# Mutating an antibody Fv against a bacterial DUF892 family protein

Target, a bacterial DUF892 family protein: MNDTRSQLNSLLAYWLEHNVEHGAEFREWADKIAVEHADIAEQLRKAADKMAEADGHLNRAQQLLK

Starting Fv, with heavy (H:) and light (L:) chains each numbered sequentially: VH: EVKLLESGGGLVKPGGSLKLSCTASGITDTNLGQSWVRQIPEKRLEWVASILTNGSLYYPDSVAGRFTISRDNVRNILYLQMSSLRSEDTALYYCARGYALKYWGQGTLVTVSS VL: DIVMTQAAFSNPVTLGTSASISCRSTKSVVFPFGIIELYWYLQKPGQSPQLLIYQLSNRASGVPNRFSSSGSGTDFTLRISRVEAEDVGVYYCAQNLNFRRTFGGGTKLEIK

In silico complex, binder last:
Amino acid sequence: MNDTRSQLNSLLAYWLEHNVEHGAEFREWADKIAVEHADIAEQLRKAADKMAEADGHLNRAQQLLK
Amino acid sequence: EVKLLESGGGLVKPGGSLKLSCTASGITDTNLGQSWVRQIPEKRLEWVASILTNGSLYYPDSVAGRFTISRDNVRNILYLQMSSLRSEDTALYYCARGYALKYWGQGTLVTVSS
Amino acid sequence: DIVMTQAAFSNPVTLGTSASISCRSTKSVVFPFGIIELYWYLQKPGQSPQLLIYQLSNRASGVPNRFSSSGSGTDFTLRISRVEAEDVGVYYCAQNLNFRRTFGGGTKLEIK
């Protein structure tokens, strides 16, 4: 097995798990701050949305690596 | 605000089966990785199953082939199907969420005895 | 799998003094980019485990800064300064390299 492929597979799994958690944290904090600062909340939600889009590509990369 | 609640534990004979459930509330993100961890009373913790955000499944050798983790993301329910149960599977079973196991339930007791 | 080893009991400590809890792994728990997959959990009497420290040295939300963790490759220490009565419980170390999590046997913190 190619060592590069094995390392990348581990990294993709790790990145996906942590990116999903970061997106969840962004949404949680958006909810907490929404009444006080709706503009900050909007940016946090947009960041979470973009992270979910990036995760779609990471998932596809992992599937292609199989 | 996140609350996890396990259910489905009970007494079962060796060779038997049980299905555990874990319901979640207070969650704004349903796609976190999810795990089952068991504990023999006042003894060590043992991880027994994980389902990652992408659906990948992981089990230790001690339960591989006998336990199956699954989830219903719409209803926010995590499951553990246990089969071919042995006395050493007797434990308090916790569900947990997050890569670092940030959120834990209260546990449901499984007793495997003749 | 990687075996995590802890002594079953800490040396008893006086309230307000410091405690140290050791953990050793049979293999390195270092992941690429310098990530160290070491975790600490506290289980207080009658409660579920709670996350204290993740990835060697990061405190979980709400954990006071009197808890700290350090170590290298295979040898790790949780330090608790100014021990309080509510710190009583069993402390578990764990690793999660390659999603194959294993826990230490737990160390019970005792107060004199």
């Amino acid at each position: 097995m190619n060592d590069t492929r094995s390392q990348l597979n581990s990294l993709l799994a790790y990145w996906l798990e942590h990116n999903v958690e970061h997106g969840a944290e962004f949404r949680e904090w958006a909810d907490k701050i929404a009444v006080e600062h709706a503009d900050i909340a909007e940016q946090l939600r947009k960041a979470a949305d973009k992270m979910a889009e990036a995760d779609g590509h990471l998932n596809r990369a992992q599937q292609l690596l199989k | 605000e996140v609350k996890l609640l396990e259910s489905g534990g009970g007494l079962v004979k060796p060779g038997g089966s049980l299905k555990l459930s874990c319901t979640a509330s207070g969650i704004t993100d349903t796609n976190l990785g999810q795990s089952w961890v068991r504990q023999i009373p006042e003894k060590r913790l043992e991880w027994v199953a994980s389902i990652l955000t992408n659906g990948s499944l992981y089990y230790p050798d001690s339960v591989a082939g006998r336990f199956t983790i699954s989830r219903d993301n719409v209803r926010n329910i995590l499951y553990l199907q246990m089969s071919s149960l042995r006395s050493e599977d007797t434990a308090l079973y916790y569900c947990a969420r997050g890569y670092a196991l940030k959120y834990w339930g209260q546990g449901t007791l499984v007793t495997v005895s003749s | 799998d990687i075996v995590m080893t802890q002594a079953a009991f800490s040396n008893p400590v006086t309230l307000g003094t410091s405690a140290s809890i050791s953990c050793r792994s049979t293999k390195s728990v270092v992941f690429p980019f310098g990530i160290i997959e070491l975790y600490w959990y506290l289980q207080k009497p009658g409660q579920s485990p709670q996350l204290l420290i993740y990835q060697l040295s990061n405190r979980a939300s709400g954990v006071p800064n009197r808890f700290s963790s350090s170590g290298s490759g295979t040898d790790f220490t949780l330090r608790i300064s100014r021990v309080e009565a509510e710190d009583v419980g069993v402390y578990y170390c764990a690793q999660n390299l390659n999603f194959r999590r294993t826990f230490g046997g737990g160390t019970k913190l005792e107060i004199k």

All structures here are computer models, and every effect on binding is predicted from them, not measured.

1. What does H:Tyr99→Ile, in CDR-H3, do to the starting design? Result: the mutation is predicted to weaken binding. The tyrosine lies against Tyr14, Glu17 and His18 on a target helix, and its backbone hydrogen-bonds to target Glu21. Isoleucine keeps that bond and touches Glu17 and Glu21, but loses Tyr14 and His18. Nearby, L:Gln55 switches its hydrogen bond from target Tyr14 to His18, while L:Glu37 meets Tyr14 and L:Phe33 meets target Trp15. These additions apparently cannot replace a broad ring spanning the helix surface. The starting sequence remains the working design.

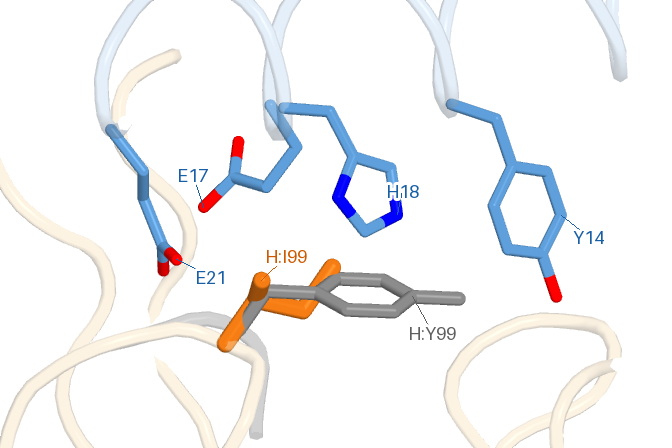
H:Tyr99→Ile beside target Tyr14, Glu17, His18 and Glu21, with the old side chain in gray, the new one in orange and the target residues in blue. Only one of the repeated predictions is pictured each time, with dashes for its possible hydrogen bonds; the text counts only contacts that most of the models share.

2. How does the polar substitution H:Tyr99→Gln fare? Result: predicted affinity is lower, and the tyrosine stays. The mutant could not be placed reliably on the target, so there are no new contacts to interpret. A flexible amide may be a poor substitute for the ring that rests on target Tyr14, Glu17 and His18, but that is an inference from chemistry alone.

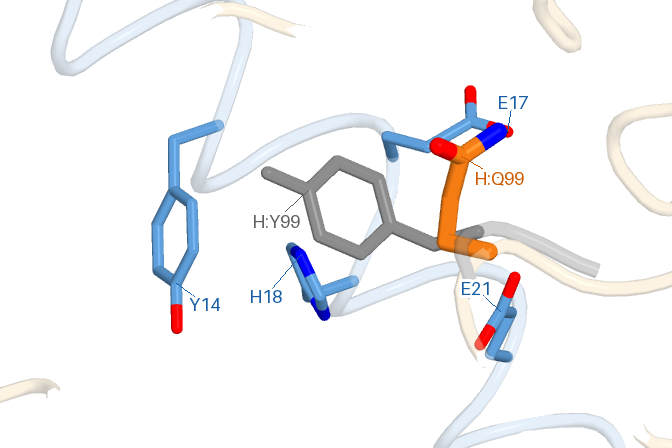
H:Tyr99→Gln, shown with target Tyr14, Glu17, His18 and Glu21.

3. What happens with H:Tyr99→Leu, a hydrophobic side chain that branches farther from the backbone than isoleucine? Result: this mutant is also predicted to bind more weakly and is set aside. Leucine retains the backbone bond to target Glu21 and the contact with Glu17, but not those with Tyr14 and His18. New contacts from L:Phe33 to target Trp15 and from L:Phe99 to target Tyr14 do not make up the difference. Hydrophobic character alone seems insufficient here.

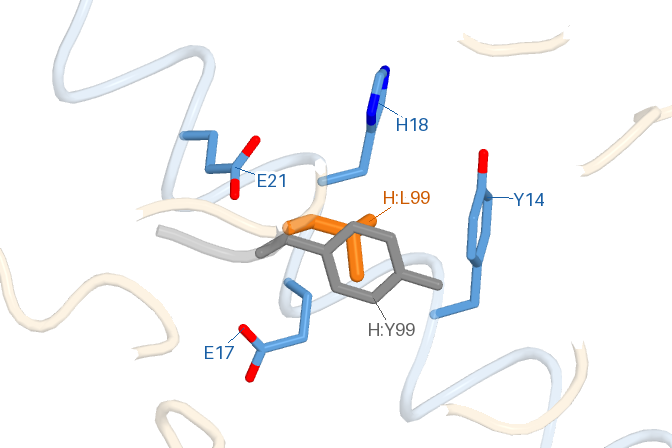
H:Tyr99→Leu, shown with target Tyr14, Glu17, His18 and Glu21.

4. What is the effect of H:Tyr99→Phe, which removes only the hydroxyl? Result: predicted affinity falls, leaving the working design unchanged. Phenylalanine sits against target His18 and Glu21 and keeps the backbone bond, but it leaves Tyr14 and Glu17, while L:Phe99 picks up Tyr14. No hydrogen bond from the tyrosine hydroxyl appears in the model. Its added reach or polarity may nevertheless help position the ring on this partly charged surface.

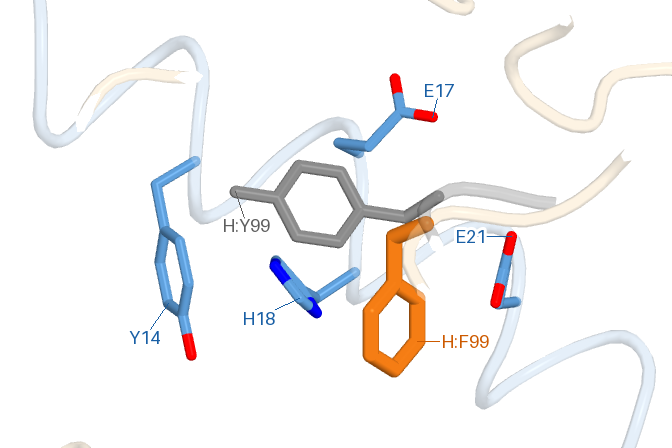
H:Tyr99→Phe, shown with target Tyr14, Glu17, His18 and Glu21.

5. What follows from combining H:Leu32→Phe in CDR-H1 with L:Phe33→Tyr in CDR-L1? Result: the pair is predicted to strengthen binding, and this mutant becomes the working design. Where leucine met only target Glu21, H:Phe32 covers Val20, Glu21 and Ala24. L:Tyr33 rests on target Leu11, as its predecessor did, while H:Thr53 and L:Phe99 lose their packing against target Glu17. Covering the nonpolar valine and alanine with a larger ring is a plausible source of the gain, but neither mutation was tested alone, so the credit belongs to the pair.

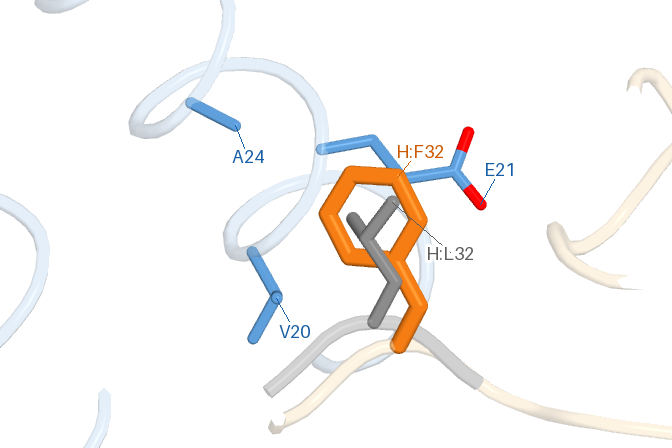
H:Leu32→Phe, one of the two mutations, shown with target Val20, Glu21 and Ala24.

6. How does the working design respond to H:Tyr99→Thr together with L:Glu37→Asp in CDR-L1? Result: predicted affinity is much lower, and neither mutation is kept. Threonine adds a hydrogen bond to target Glu21 alongside the backbone one, but gives up all the ring's packing against Tyr14, Glu17 and His18. L:Glu37 only grazed target Tyr14, and the shorter aspartate has no consistent contact. H:Thr53 and L:Phe99 return to target Glu17. Losing the tyrosine probably matters, given the earlier mutants, although the aspartate's share cannot be separated out.

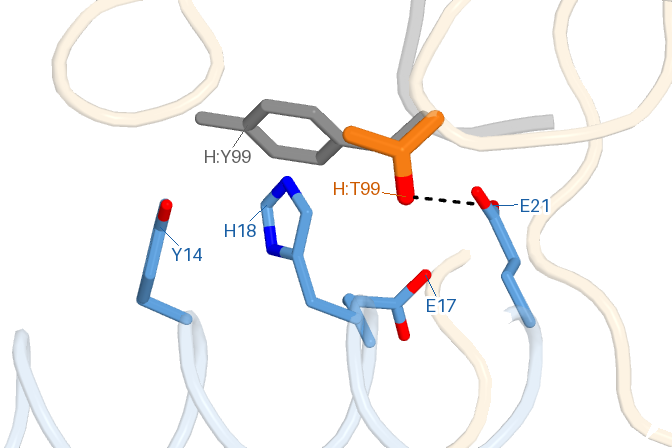
H:Tyr99→Thr, one of the two mutations, shown with target Tyr14, Glu17, His18 and Glu21.

7. What does L:Pro32→Phe, in CDR-L1, do? Result: predicted affinity is higher, and the mutation joins the working design. Proline touched only target Leu11. Phenylalanine holds that contact and extends to Gln7, one helical turn away, and L:Phe99 regains its contact with target Glu17. The larger ring probably buries more of the leucine and the nonpolar stem of the glutamine. Removing proline may also let the loop settle differently.

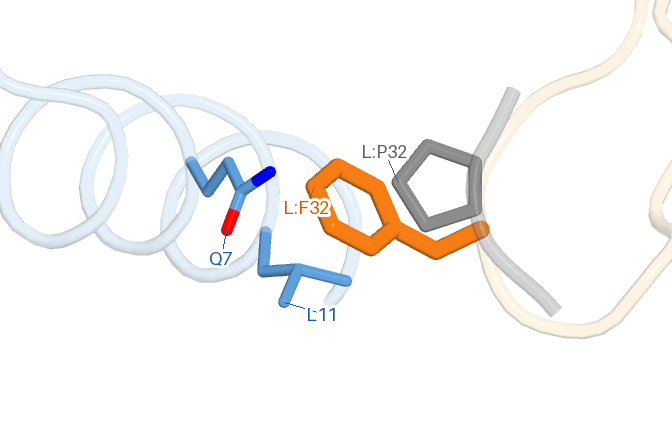
L:Pro32→Phe, shown with target Gln7 and Leu11.

8. What comes of H:Asp29→Tyr in CDR-H1? Result: predicted affinity is essentially unchanged, so the aspartate is retained. In the working design, the aspartate has no persistent contact with the target. Tyrosine reaches target Ala24, Arg27, Glu28 and Asp31 and hydrogen-bonds to Asp31, while H:Thr53 again lies against target Glu17. The contacts do not explain why nothing is gained. Perhaps the cost of stripping water from this charged patch offsets the extra packing.

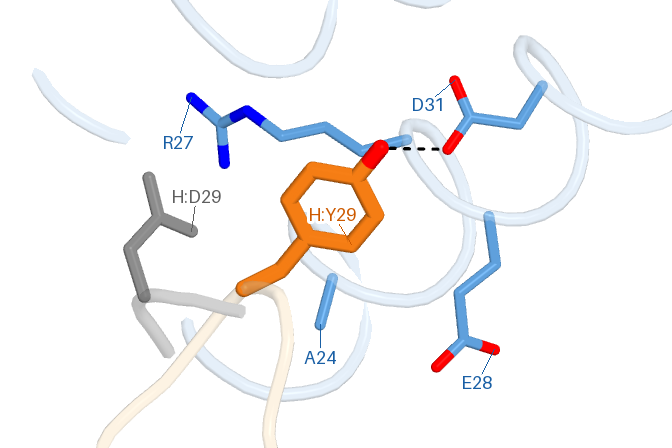
H:Asp29→Tyr, shown with target Ala24, Arg27, Glu28 and Asp31.

9. How does L:Phe31→Ser, in CDR-L1, affect the complex? Result: the mutation is predicted to weaken binding and is not carried forward. The phenylalanine ring lies across target Ser10, Leu11 and Tyr14, whereas serine holds on to none of them. L:Tyr33 gains contact with Tyr14 and H:Asp29 forms a salt bridge with target Arg27, but L:Phe99 loses target Glu17. A small polar side chain probably leaves too much of this largely hydrophobic patch uncovered.

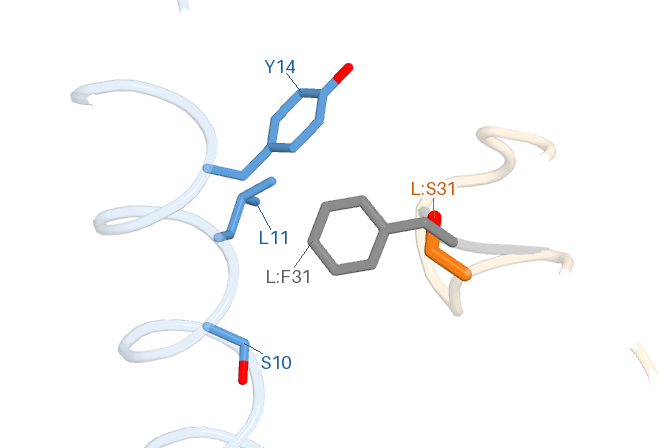
L:Phe31→Ser, shown with target Ser10, Leu11 and Tyr14.

10. And what of L:Phe31→Ile at the same position? Result: binding is predicted to be much weaker, so the phenylalanine stays. Isoleucine touches target Tyr14 but not Ser10 or Leu11. H:Tyr99 also loses Tyr14 and gains packing against target Glu21. Both replacements suggest that the site needs the breadth of a ring. Why isoleucine does worse than serine is less clear, although its branched shape may disturb the arrangement around Tyr14.

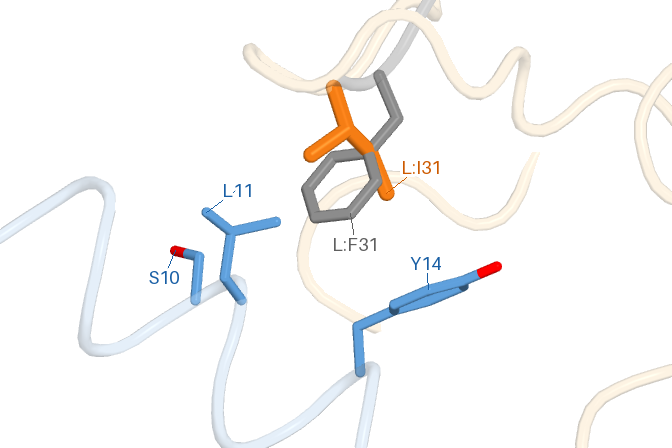
L:Phe31→Ile, shown with target Ser10, Leu11 and Tyr14.

11. What happens when H:Tyr99→Asp puts a negative charge in CDR-H3? Result: predicted affinity drops, and the working design keeps its tyrosine. Aspartate hydrogen-bonds to target His18 and preserves the backbone bond to Glu21. However, it loses Tyr14 and presses against Glu17, bringing like charges close together. Repulsion may add to the cost of losing the ring, which the neutral replacements also appear to pay.

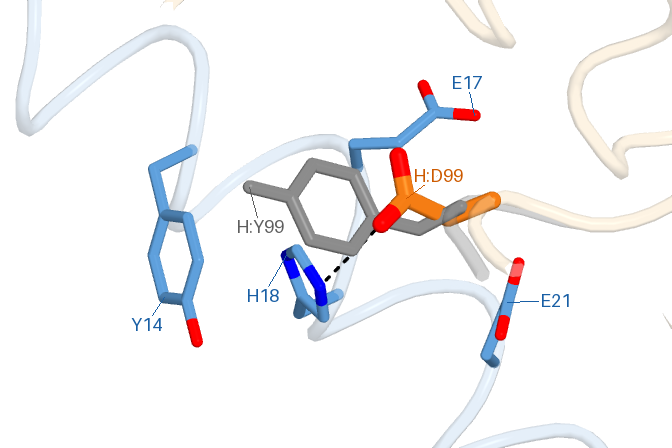
H:Tyr99→Asp, shown with target Tyr14, Glu17, His18 and Glu21.

12. What is the effect of H:Leu52→Thr in CDR-H2? Result: this mutation is predicted to strengthen binding and is adopted into the working design. Threonine sits against target Glu17 just as leucine did, and the differences appear in its neighbors. H:Thr53 loses its side-chain hydrogen bond to Glu17 but now nestles against target Leu16 and Glu17, and H:Asn54 adds a hydrogen bond to target Asn59. A smaller, more polar residue may suit the glutamate better and let the loop fit more closely.

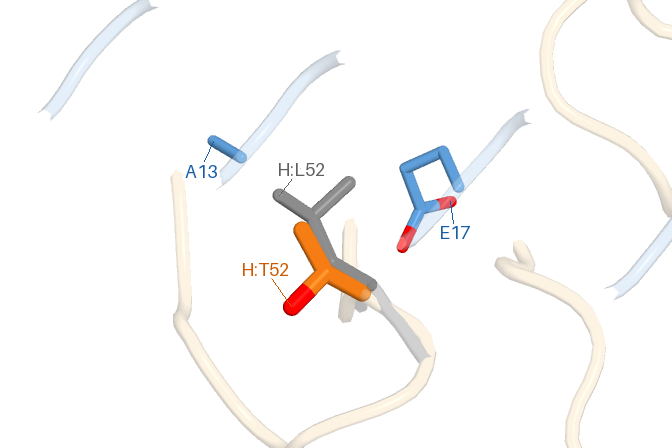
H:Leu52→Thr, shown with target Ala13 and Glu17.

13. How do H:Phe32→Met and L:Phe32→Met fare together? Result: the double mutant has lower predicted affinity, and both rings are kept. H:Met32 touches only target Glu21, giving up Val20 and Ala24, whereas L:Met32 still reaches target Gln7 and Leu11. The lost contacts point toward the heavy chain, but a flexible methionine could also fit less well on the light chain with the same partners. This mutant cannot divide the loss between them.

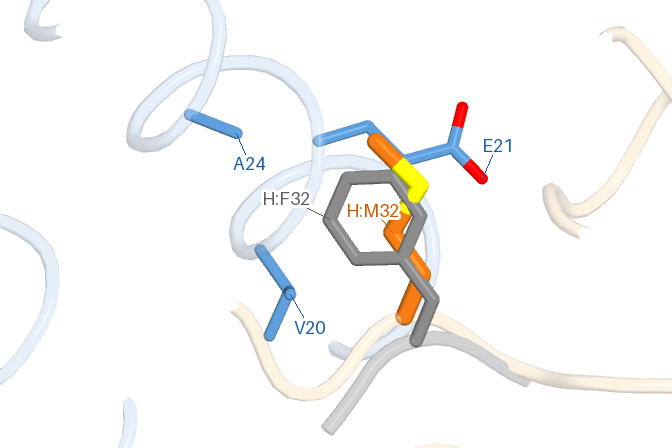
H:Phe32→Met, one of the two mutations, shown with target Val20, Glu21 and Ala24.

14. What does H:Tyr99→Leu do when paired with L:Ile35→Val in CDR-L1? Result: the combination is predicted to weaken binding, and the working design stands. Leucine contacts target Glu17 and His18 and keeps the backbone bond to Glu21, but misses Tyr14. Valine only brushes Tyr14, where isoleucine made full contact. Both mutations thus withdraw from the same target ring, and a new backbone hydrogen bond from H:Gly33 to target Glu17 evidently does not compensate.

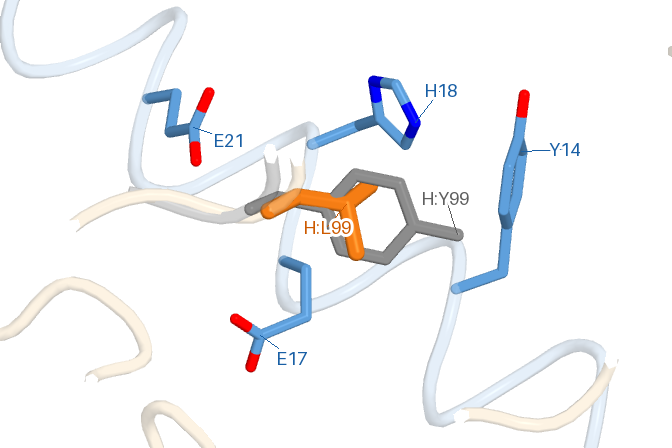
H:Tyr99→Leu, one of the two mutations, shown with target Tyr14, Glu17, His18 and Glu21.

15. What does L:Ile35→Val do on its own? Result: predicted affinity stays about the same, and isoleucine is retained. With H:Tyr99 in place, valine rests against target Tyr14 as isoleucine does, so the extra carbon seems dispensable. This suggests that H:Tyr99→Leu drove the loss in mutant 14, in agreement with mutant 3.

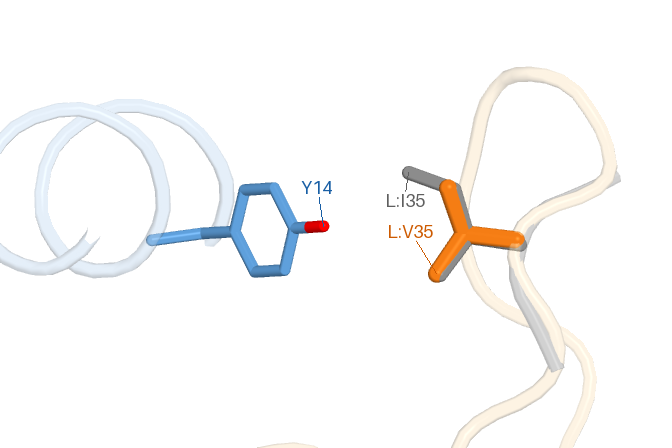
L:Ile35→Val, shown with target Tyr14.

16. How does L:Tyr33→Met, in CDR-L1, compare with the working design? Result: weaker binding is predicted, so the tyrosine remains. Its ring lies against target Leu11, while methionine makes only glancing contact with Leu11 and Trp15. A flat, rigid side chain probably covers the leucine better than a slender, flexible one, consistent with the contact that the original phenylalanine also made.

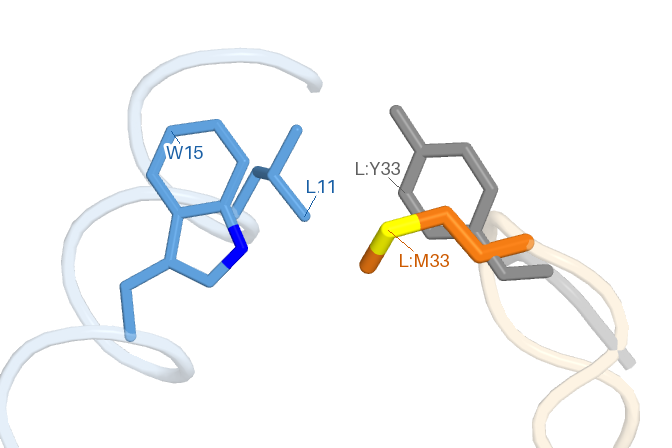
L:Tyr33→Met, shown with target Leu11 and Trp15.

The best design overall is mutant 12, which carries H:Leu32→Phe, H:Leu52→Thr, L:Pro32→Phe and L:Phe33→Tyr. Its interface is modelled with confidence, and its predicted affinity is much higher than that of the starting design.

Final sequence: VH: EVKLLESGGGLVKPGGSLKLSCTASGITDTNFGQSWVRQIPEKRLEWVASITTNGSLYYPDSVAGRFTISRDNVRNILYLQMSSLRSEDTALYYCARGYALKYWGQGTLVTVSS VL: DIVMTQAAFSNPVTLGTSASISCRSTKSVVFFYGIIELYWYLQKPGQSPQLLIYQLSNRASGVPNRFSSSGSGTDFTLRISRVEAEDVGVYYCAQNLNFRRTFGGGTKLEIK

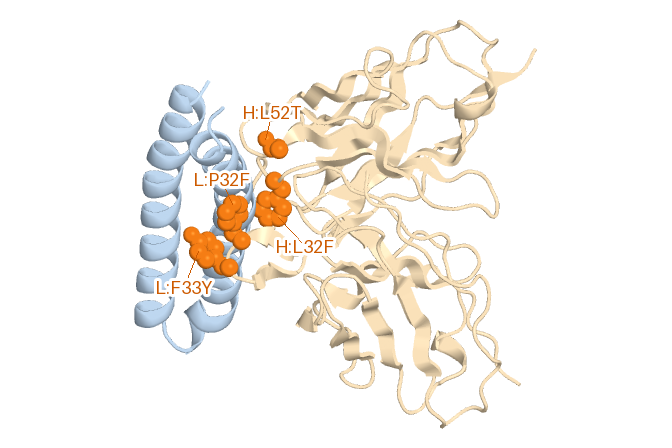
The whole final complex, with the target in pale blue, the binder in pale orange and the side chains that differ from the start as orange spheres.

For this target, the predictions favor aromatic side chains spread along the helical face from Gln7 to Ala24. H:Tyr99 spans target Tyr14, Glu17 and His18, with its backbone bonded to Glu21, and no replacement tried matches it, even phenylalanine. L:Phe31 covers target Ser10, Leu11 and Tyr14, while L:Phe32 and L:Tyr33 add further cover around Leu11. H:Phe32 fits over target Val20, Glu21 and Ala24, although it was only ever changed as part of a pair.

Beside target Glu17, the predictions favor threonine over leucine at H:52, with H:Thr53 against the helix and H:Asn54 hydrogen-bonding to target Asn59 and Gln62. L:Gln55 and L:Phe99, neither of them varied, contact target Tyr14 and the Ala13–Glu17 patch, respectively. There is some freedom at L:35, which accepts isoleucine or valine, and at H:29, where tyrosine offers no advantage over the aspartate that pairs with target Arg27 in the final model. The predictions argue against exchanging the key rings for small, aliphatic or flexible side chains, placing an acid at H:99 next to target Glu17, or giving up broad packing for an extra hydrogen bond.